# Fitting a minibinder to archaeal ribosomal protein uL11

How can one small protein satisfy a surface where prolines and other nonpolar residues sit among hydroxyl groups, backbone polar groups and lysines? That is the problem posed by this site on archaeal uL11, a protein of the large ribosomal subunit.

Target sequence: MSEVTINGLIEGGKATGGPPFGPALGPLGVNINAIIAEINKKTEGFSGIKVPVKVIVDSATKSFKVEIGAPPTSALILKEIGVAAGAKAKDEVVGNITLEQVKKIAKSKEAKLYGKSIAERVNQVLGTCKSMGVNCENENPKAIIARIKSGEIKL

Starting binder, 86 residues: SLRRLERELEKAKENFINYEGYEDEMELYFDMLYEALKQGFQNRIFIHQFEVILEMIYEELKEMGVKKKDLERFYKEIKKIYEEFR

Here is the predicted structure of the unmutated complex.
């Protein structure tokens, strides 16, 4: 009858029987090792990326499903530029991303929602880049956003 | 009550959802917190899951470079909800 959902963010392929999953799953009487193995199998393609994971348990039957969510925009940016963390200080620049990489991220995030153009999605990704201290095309992302809005840069 | 705490969580979400280009992340994080809150009310064996989720989010925001002052404000607001709940 009642479904229980256990959420977590894990680095792809590196889920363990520890928090957040193991302690929450223990009282449900389910095969924790099987669930962890399924998580790691489903996330093996996300090495180095934090991925949202839902474990959905039917408490009556002890059956489970593992659902993988889309990585958040910040995680995808860090992966594309090969750095571990965003800027820690004001005005620090930790890396650079190309407009093509930004478009790739924007396209990966638009799958099921309507109403947002590619330009709107790109500008959202660039906004995240600005906050993280990541330049785009070696410029402040705000400059790139302005050129997209003016039509100077065509997507 | 659950309804009261859900309203407090919604107020916190309104304060942070547009934080410095992290809208995508905040939407994800607050969805996780809402679900943890509901499950803890339905079955108290899950009450600490809210705190587990909060600690996980705190570390993620720290790694993304959120300013220390804003990070501490975020944590304090959400932790207060947990303390009323537990």
């Amino acid at each position: 009858m009642s479904e229980v959902t256990i959420n977590g963010l894990i680095e792809g392929g590196k889920a363990t029987g520890g928090p957040p999953f193991g302690p929450a799953l223990g009282p449900l009487g389910v095969n924790i090792n099987a669930i962890i193995a399924e998580i790691n199998k489903k996330t093996e393609g996300f090495s180095g990326i934090k991925v949202p994971v839902k474990v959905i348990v039917d408490s009556a039957t002890k059956s489970f499903k593992v659902e993988i969510g889309a990585p958040p925009t910040s995680a995808l940016i860090l992966k594309e530029i090969g750095v571990a963390a965003g800027a820690k200080a004001k005005d620090e620049v930790v890396g650079n991303i190309t407009l093509e990489q930004v478009k790739k991220i924007a396209k990966s995030k638009e799958a099921k929602l309507y109403g947002k153009s590619i330009a709107e999605r790109v500008n959202q990704v660039l906004g995240t880049c600005k906050s993280m201290g990541v330049n785009c095309e070696n410029e402040n992302p705000k400059a790139i956003i302005a050129r997209i809005k003016s039509g100077e840069i065509k997507l | 009550s659950l309804r009261r705490l859900e309203r407090e969580l919604e107020k916190a979400k309104e304060n942070f959802i547009n934080y410095e280009g992290y809208e995508d992340e905040m939407e994800l994080y607050f969805d996780m917190l809402y679900e943890a809150l509901k499950q803890g009310f339905q079955n108290r064996i899950f009450i600490h899951q809210f705190e587990v989720i909060l600690e996980m989010i705190y570390e993620e925001l720290k790694e993304m470079g959120v300013k220390k002052k804003d990070l501490e404000r975020f944590y304090k607001e959400i932790k207060k909800i947990y303390e009323e709940f537990r």

All structures here are computed, and every change in binding is predicted rather than measured. Each variant mutates the current lead, the best binder so far, and is compared with it.

## Helix 2 and its surroundings

Binder Glu25 hydrogen-bonds to target Thr73 and Ser74, while Glu60 pairs with target Lys50. Is the target predicted to be held less tightly after Glu25Arg and Glu60Arg? Yes, much less tightly. No reliable bound arrangement emerges. Reversing both charges may disrupt the hydrogen bonds and repel the lysine.

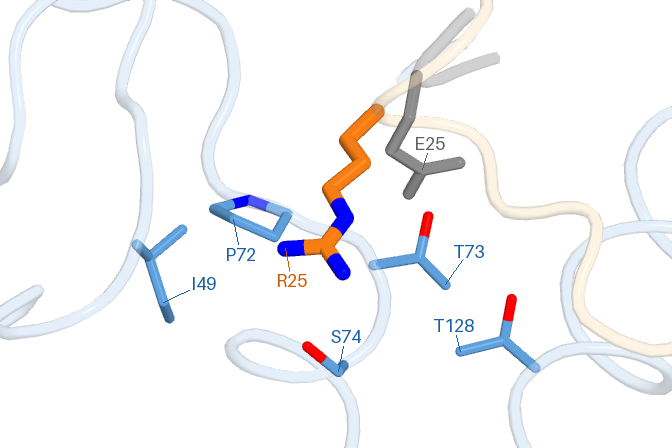
Glu25Arg near target Pro72, Thr73 and Ser74, with the old side chain gray, the new one orange and target residues blue. These views use one predicted model apiece and draw its polar contacts as dashes; only those that persist from model to model count as bonds in the text.

Binder Leu28 rests on target Pro52 and Pro72, and Glu35 hydrogen-bonds to target Thr5 and Asn7. Which should bind more strongly, the current lead or Leu28Glu with Glu35Gln? The lead, by prediction. Glu28 pairs with target Lys112 but leaves Pro72, and Gln35 loses Thr5. The salt bridge apparently cannot repay those losses.

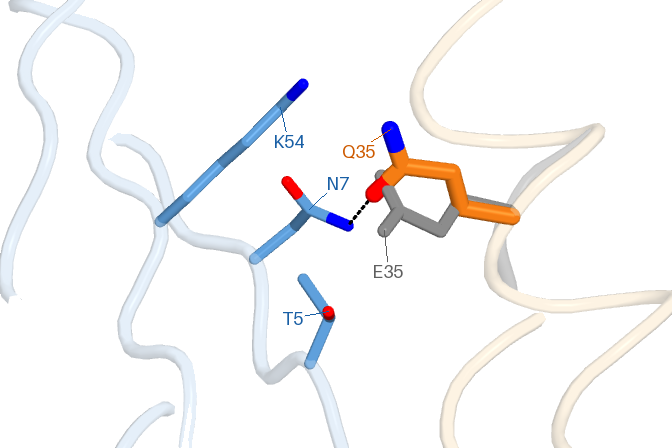
Glu35Gln near target Thr5, Asn7 and Lys54.

Binder Glu20 bonds through its backbone to target Ser131, and Met32 lies against target Asn7 and Leu9. Are Glu20His and Met32Asn good or bad for predicted binding? Very bad. His20 keeps the backbone bond and Asn32 hydrogen-bonds to Asn7, but the binder shifts, and Gly21 and Glu25 lose hydrogen bonds. The new polar contacts may come at the expense of overall fit.

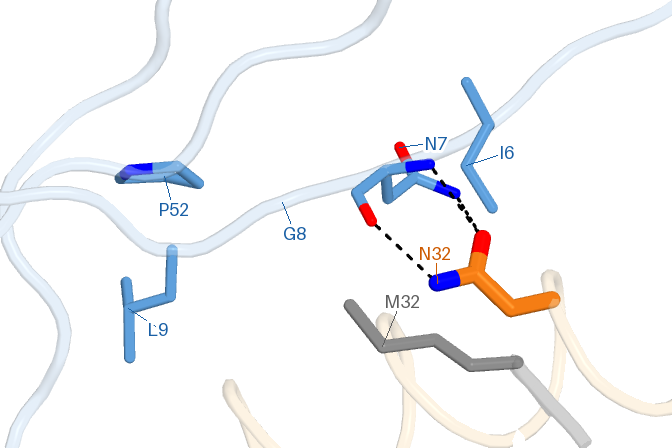
Met32Asn near target Asn7, Gly8 and Leu9.

Glu20Ser and Glu25Gln alter the binder residues bonded to target Ser131 and to Thr73 and Ser74. Does predicted binding go up, go down or stay flat? It stays about flat. Ser20 adds a bond to Ser131, while Gln25 keeps one to Ser74 but loses those to the target backbone. Gain and loss may cancel.

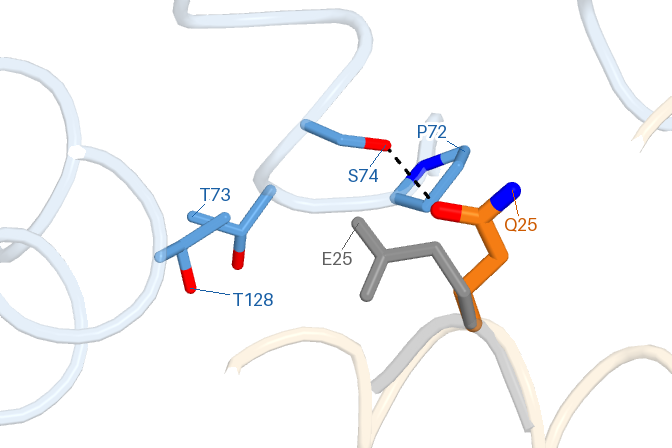
Glu25Gln near target Pro72, Thr73 and Ser74.

Binder Tyr22 covers target Thr128, Ser131 and Met132. Does Tyr22Phe loosen the modelled grip? No, it is about equally tight. Phenylalanine keeps these contacts, suggesting that the ring matters more than the hydroxyl here.

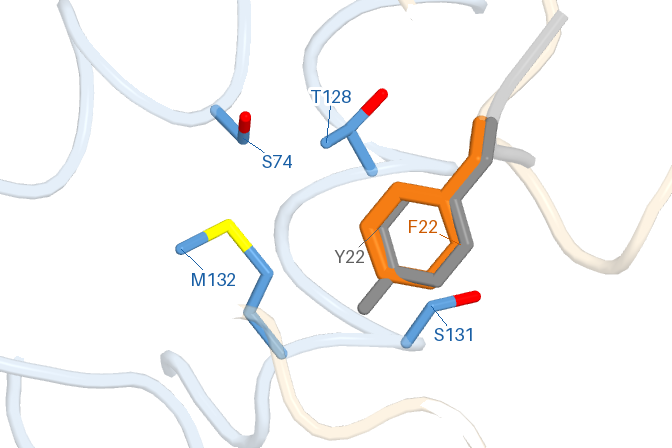
Tyr22Phe near target Thr128, Ser131 and Met132.

Leu28His replaces the leucine on target Pro52 and Pro72. How does it rank against the current lead? The lead is predicted to bind far more strongly. Histidine abandons both prolines for target Ala70, and binder Glu25 loses contacts too. A flat, polar ring probably suits this nonpolar patch poorly.

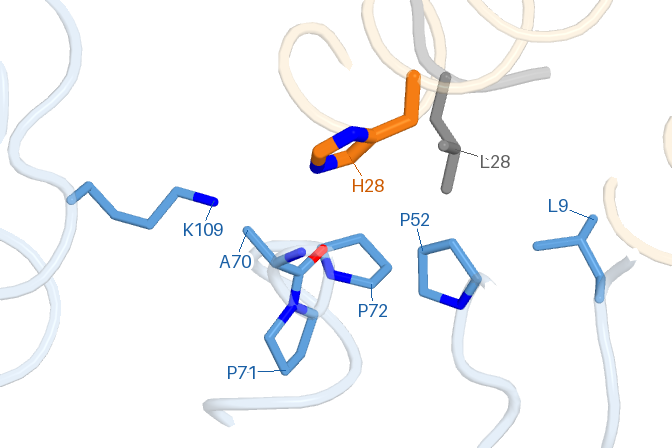
Leu28His near target Pro52, Ala70 and Pro72.

Binder Asp24 bonds to target Thr73 and pairs with Lys109, while Glu20 holds target Ser131. Do Glu20Thr and Asp24Arg help or harm? They do great harm to predicted binding. Thr20 has no lasting contact, and Arg24 sits close to target Lys109 and Lys116, where repulsion likely replaces attraction. The starting binder remains the lead.

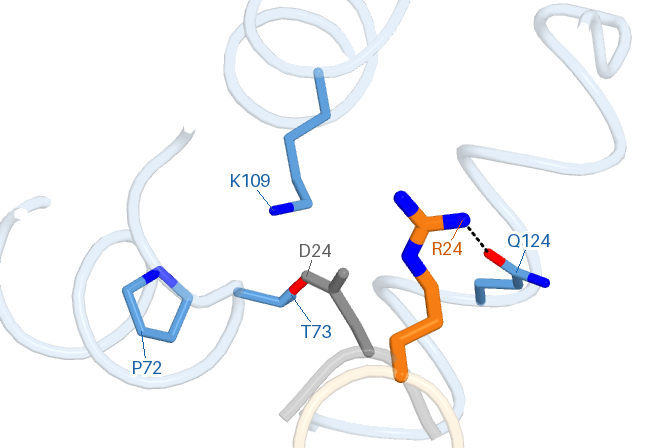
Asp24Arg near target Thr73 and Lys109.

## The loops flanking helix 2

Binder Phe46 touches target Val4 and Leu28. Which way does Phe46Leu move predicted binding? Up, and this variant becomes the current lead. Leucine contacts target Ala24 and Leu28, and binder Gln49 also settles against Ala24. The smaller nonpolar side chain may let this region seat better.

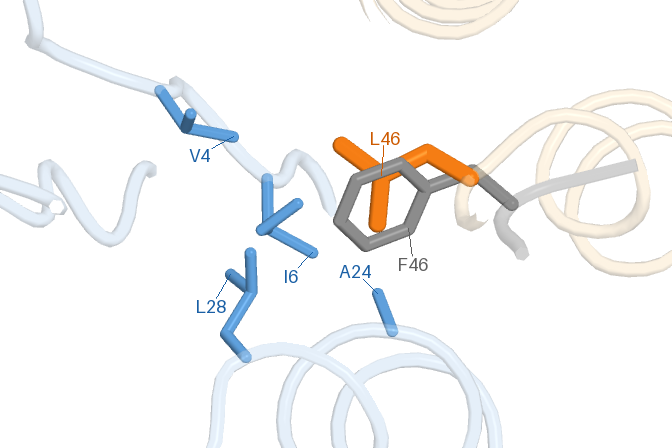
Phe46Leu near target Val4, Ala24 and Leu28.

Binder Tyr22 spans target Thr128, Ser131 and Met132, and Glu60 reaches target Leu9 and Lys50. Should Tyr22Ser with Glu60Asp weaken binding? Yes, severely, in the prediction. No dependable complex is found. Removing the ring and shortening the acid may undermine separate anchors.

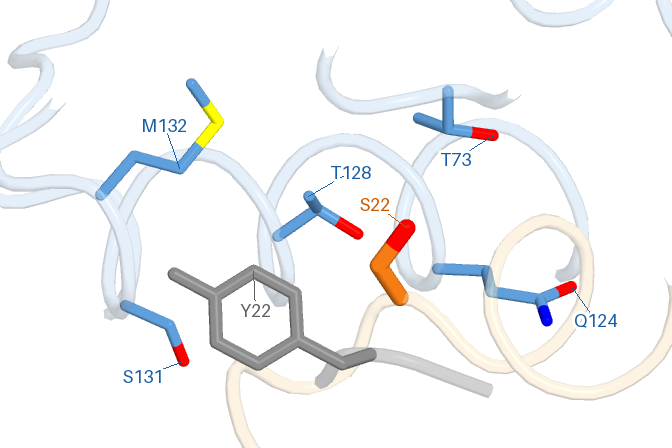
Tyr22Ser near target Thr128, Ser131 and Met132, with the variant overlaid on the earlier design's pose.

Binder Gly21 bonds through its backbone to target Thr128, Leu28 meets the prolines, and Gln49 bonds to the backbone of target Pro20 and Ala24. Which is stronger, the current lead or Gly21Tyr, Leu28Ile and Gln49Ala together? The lead is computed to be far stronger. Tyr21 adds packing on target Gly127 and Thr128, and Ile28 keeps both prolines. However, Ala49 cannot make the side-chain hydrogen bonds, and binder Tyr22 leaves Thr128. Either loss could contribute.

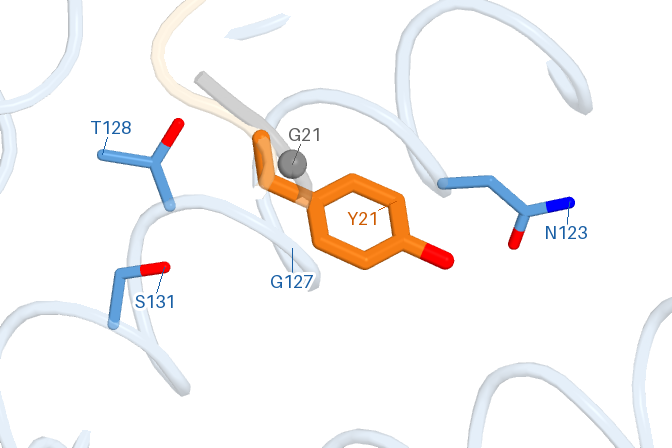
Gly21Tyr near target Gly127 and Thr128.

Binder Asn43 grazes target Leu28, Ile45 rests on target Pro27, and Tyr22 covers the target's Met132 patch. Are Tyr22Asn, Asn43His and Ile45Leu good or bad for predicted binding? Bad. His43 reaches target Val4 and Leu45 keeps Pro27, but Asn22 makes only faint contact. The missing ring is the likeliest cause.

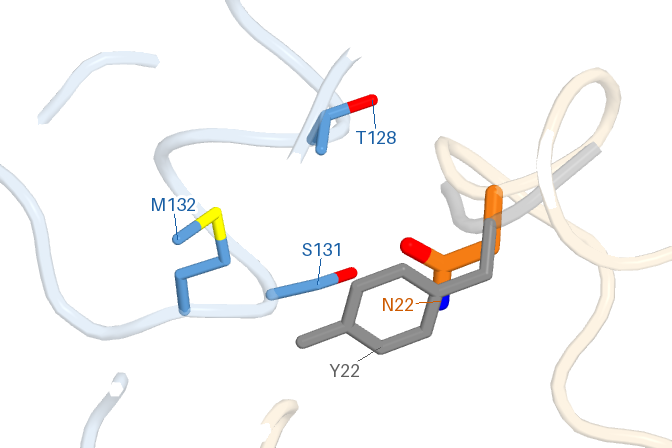
Tyr22Asn near target Thr128, Ser131 and Met132.

## Helices 2 and 3 across the site

In the current lead, Asp24 engages target Thr73 and Lys109, and Glu63 pairs with target Lys50. Is predicted binding up, down or flat with Asp24Glu and Glu63Ile? Up, so both join Leu46 in the new lead. Glu24 keeps its polar partners and reaches target Pro72. Ile63 gives up the salt bridge but lies against target Ala85, with a backbone bond to Gly86. Extra packing at either position could explain the gain.

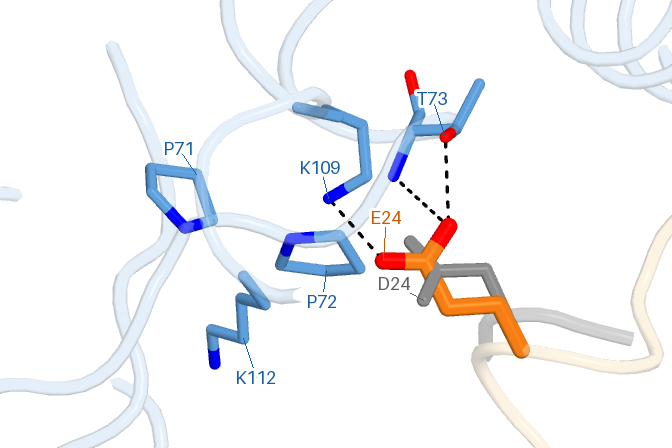
Asp24Glu near target Pro72, Thr73 and Lys109.

Binder Met64 touches target Ser74, whereas Phe41 and Gln42 have no persistent target contacts. Is the target held less tightly after Phe41Tyr, Gln42Glu and Met64Ile? No, more tightly in the model, and all three are carried forward. Ile64 still touches Ser74, the other two remain out of contact, and binder Tyr22 gains a bond to the target's Met132 backbone. These contacts do not clearly explain the gain.

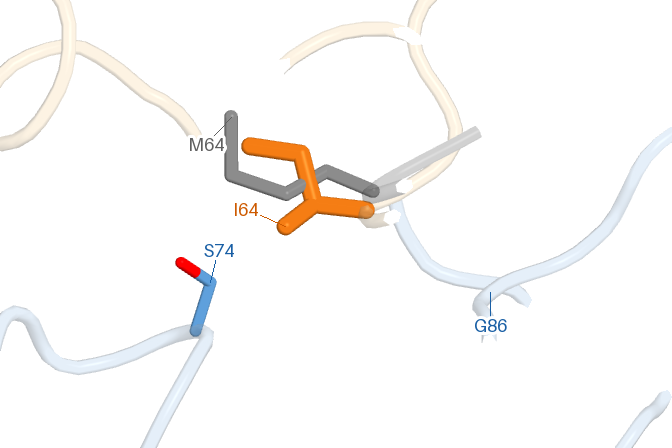
Met64Ile near target Ser74 and Gly86.

Binder Leu28 now rests on target Pro52, and Ile63 on target Ala85. How does Leu28Asn with Ile63His compare with the current lead? The lead is predicted to be much stronger. His63 keeps its contacts and adds a bond to the target's Ala84 backbone, but Asn28 disengages. Lost nonpolar packing at 28 probably dominates.

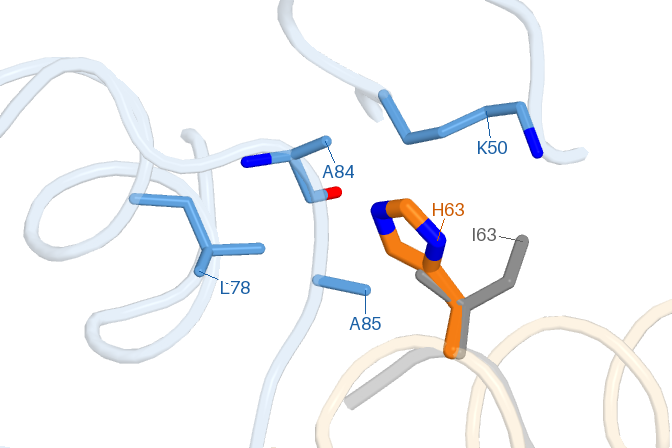
Ile63His near target Ala84 and Ala85.

Binder Glu25 bonds to target Ser74, and Glu35 to target Thr5, Asn7 and Lys54. Are Glu25Pro and Glu35Pro favorable or unfavorable? Unfavorable for predicted binding. Both prolines only brush the target. They cannot replace these polar bonds and may also distort helix 2.

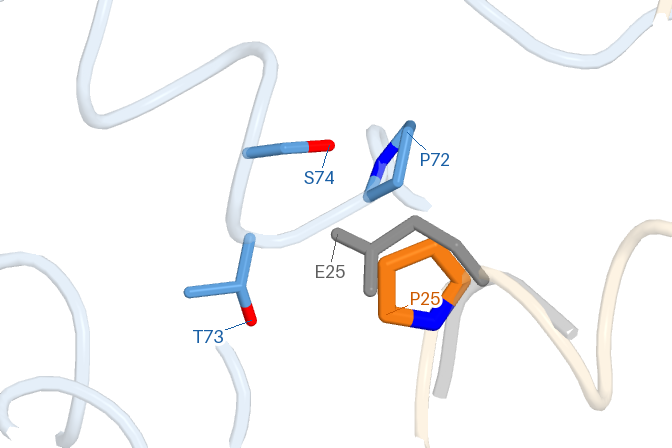
Glu25Pro near target Pro72 and Ser74.

Binder Gln39 contacts target Val4 and Thr5, Ile45 touches target Pro27, and Glu25 holds target Ser74. Where do Glu25Ile, Gln39His and Ile45Lys send predicted binding? Down. His39 and Lys45 preserve their contacts, while Ile25 retains only target Pro72. Losing the Ser74 hydrogen bonds is the likely cost.

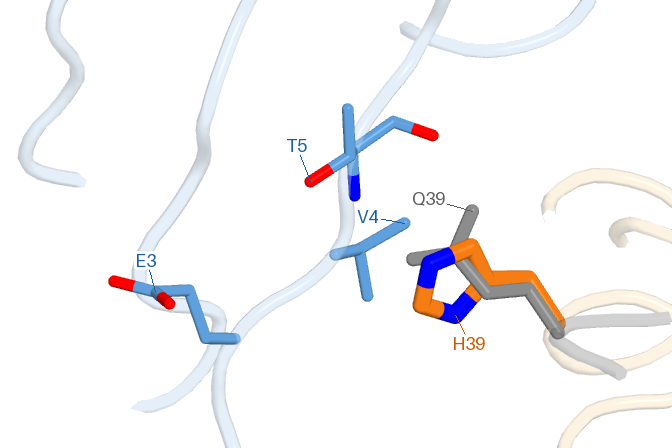
Gln39His near target Val4 and Thr5.

Binder Glu25 bonds to target Ser74, Met32 lies on target Asn7, and Gln49 bonds to the backbone of target Pro20 and Ala24. Do Glu25Leu, Met32Ser and Gln49Leu reduce predicted affinity? Yes, greatly. Ser32 still touches Asn7, but the leucines offer only packing. Binder His48 gains contacts with target Ala24 and Pro27, apparently too little to offset the lost hydrogen bonds.

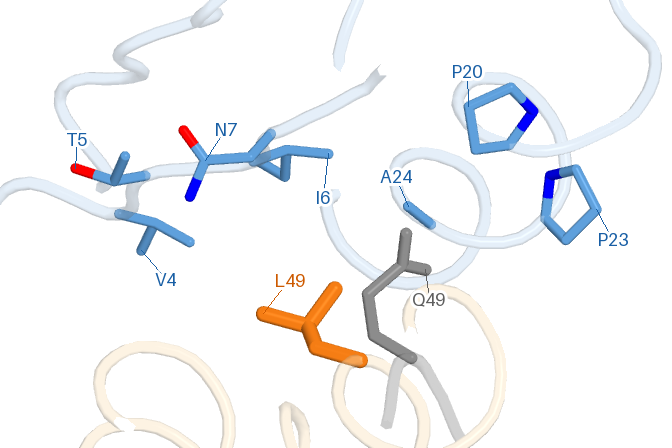
Gln49Leu near target Pro20, Pro23 and Ala24.

## What the target wants

The best design carries Asp24Glu, Phe41Tyr, Gln42Glu, Phe46Leu, Glu63Ile and Met64Ile. It is predicted to bind far better than the start, with a confidently modelled interface.

Final binder: SLRRLERELEKAKENFINYEGYEEEMELYFDMLYEALKQGYENRILIHQFEVILEMIYEELKIIGVKKKDLERFYKEIKKIYEEFR

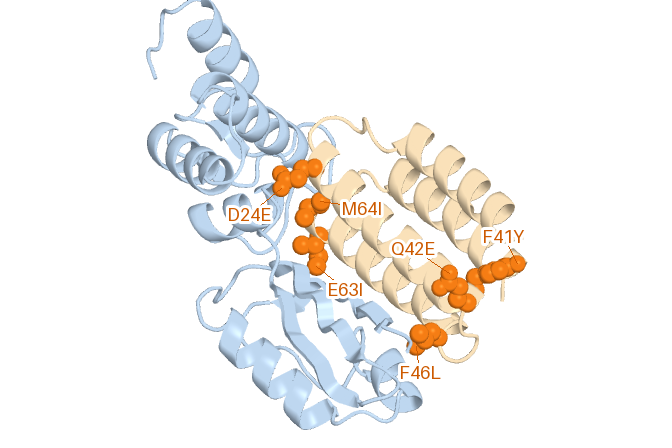
The final complex, with the target pale blue, the binder pale orange and side chains that differ from the start as orange spheres.

The predictions favor an aromatic ring at binder position 22 over target Met132, leucine at 28 on target Pro52, and leucine rather than phenylalanine at 46 beside target Ala24 and Leu28. Isoleucines at 63 and 64 fit, although neither is tested alone.

Around that packing, they favor an acid at 24 for target Lys109, and glutamate or glutamine at 25 for target Ser74. The best design also retains Met32, Glu35 and Gln39 along the target's Val4–Asn7 strand, Gln49 against the target backbone, and Glu60 beside target Lys50.

Much of this evidence comes from combined mutations, but the predictions argue against positive charges facing the lysines, small polar residues at 22, polar residues at 28, prolines in helix 2, and side chains that cannot hydrogen-bond at 25 or 49.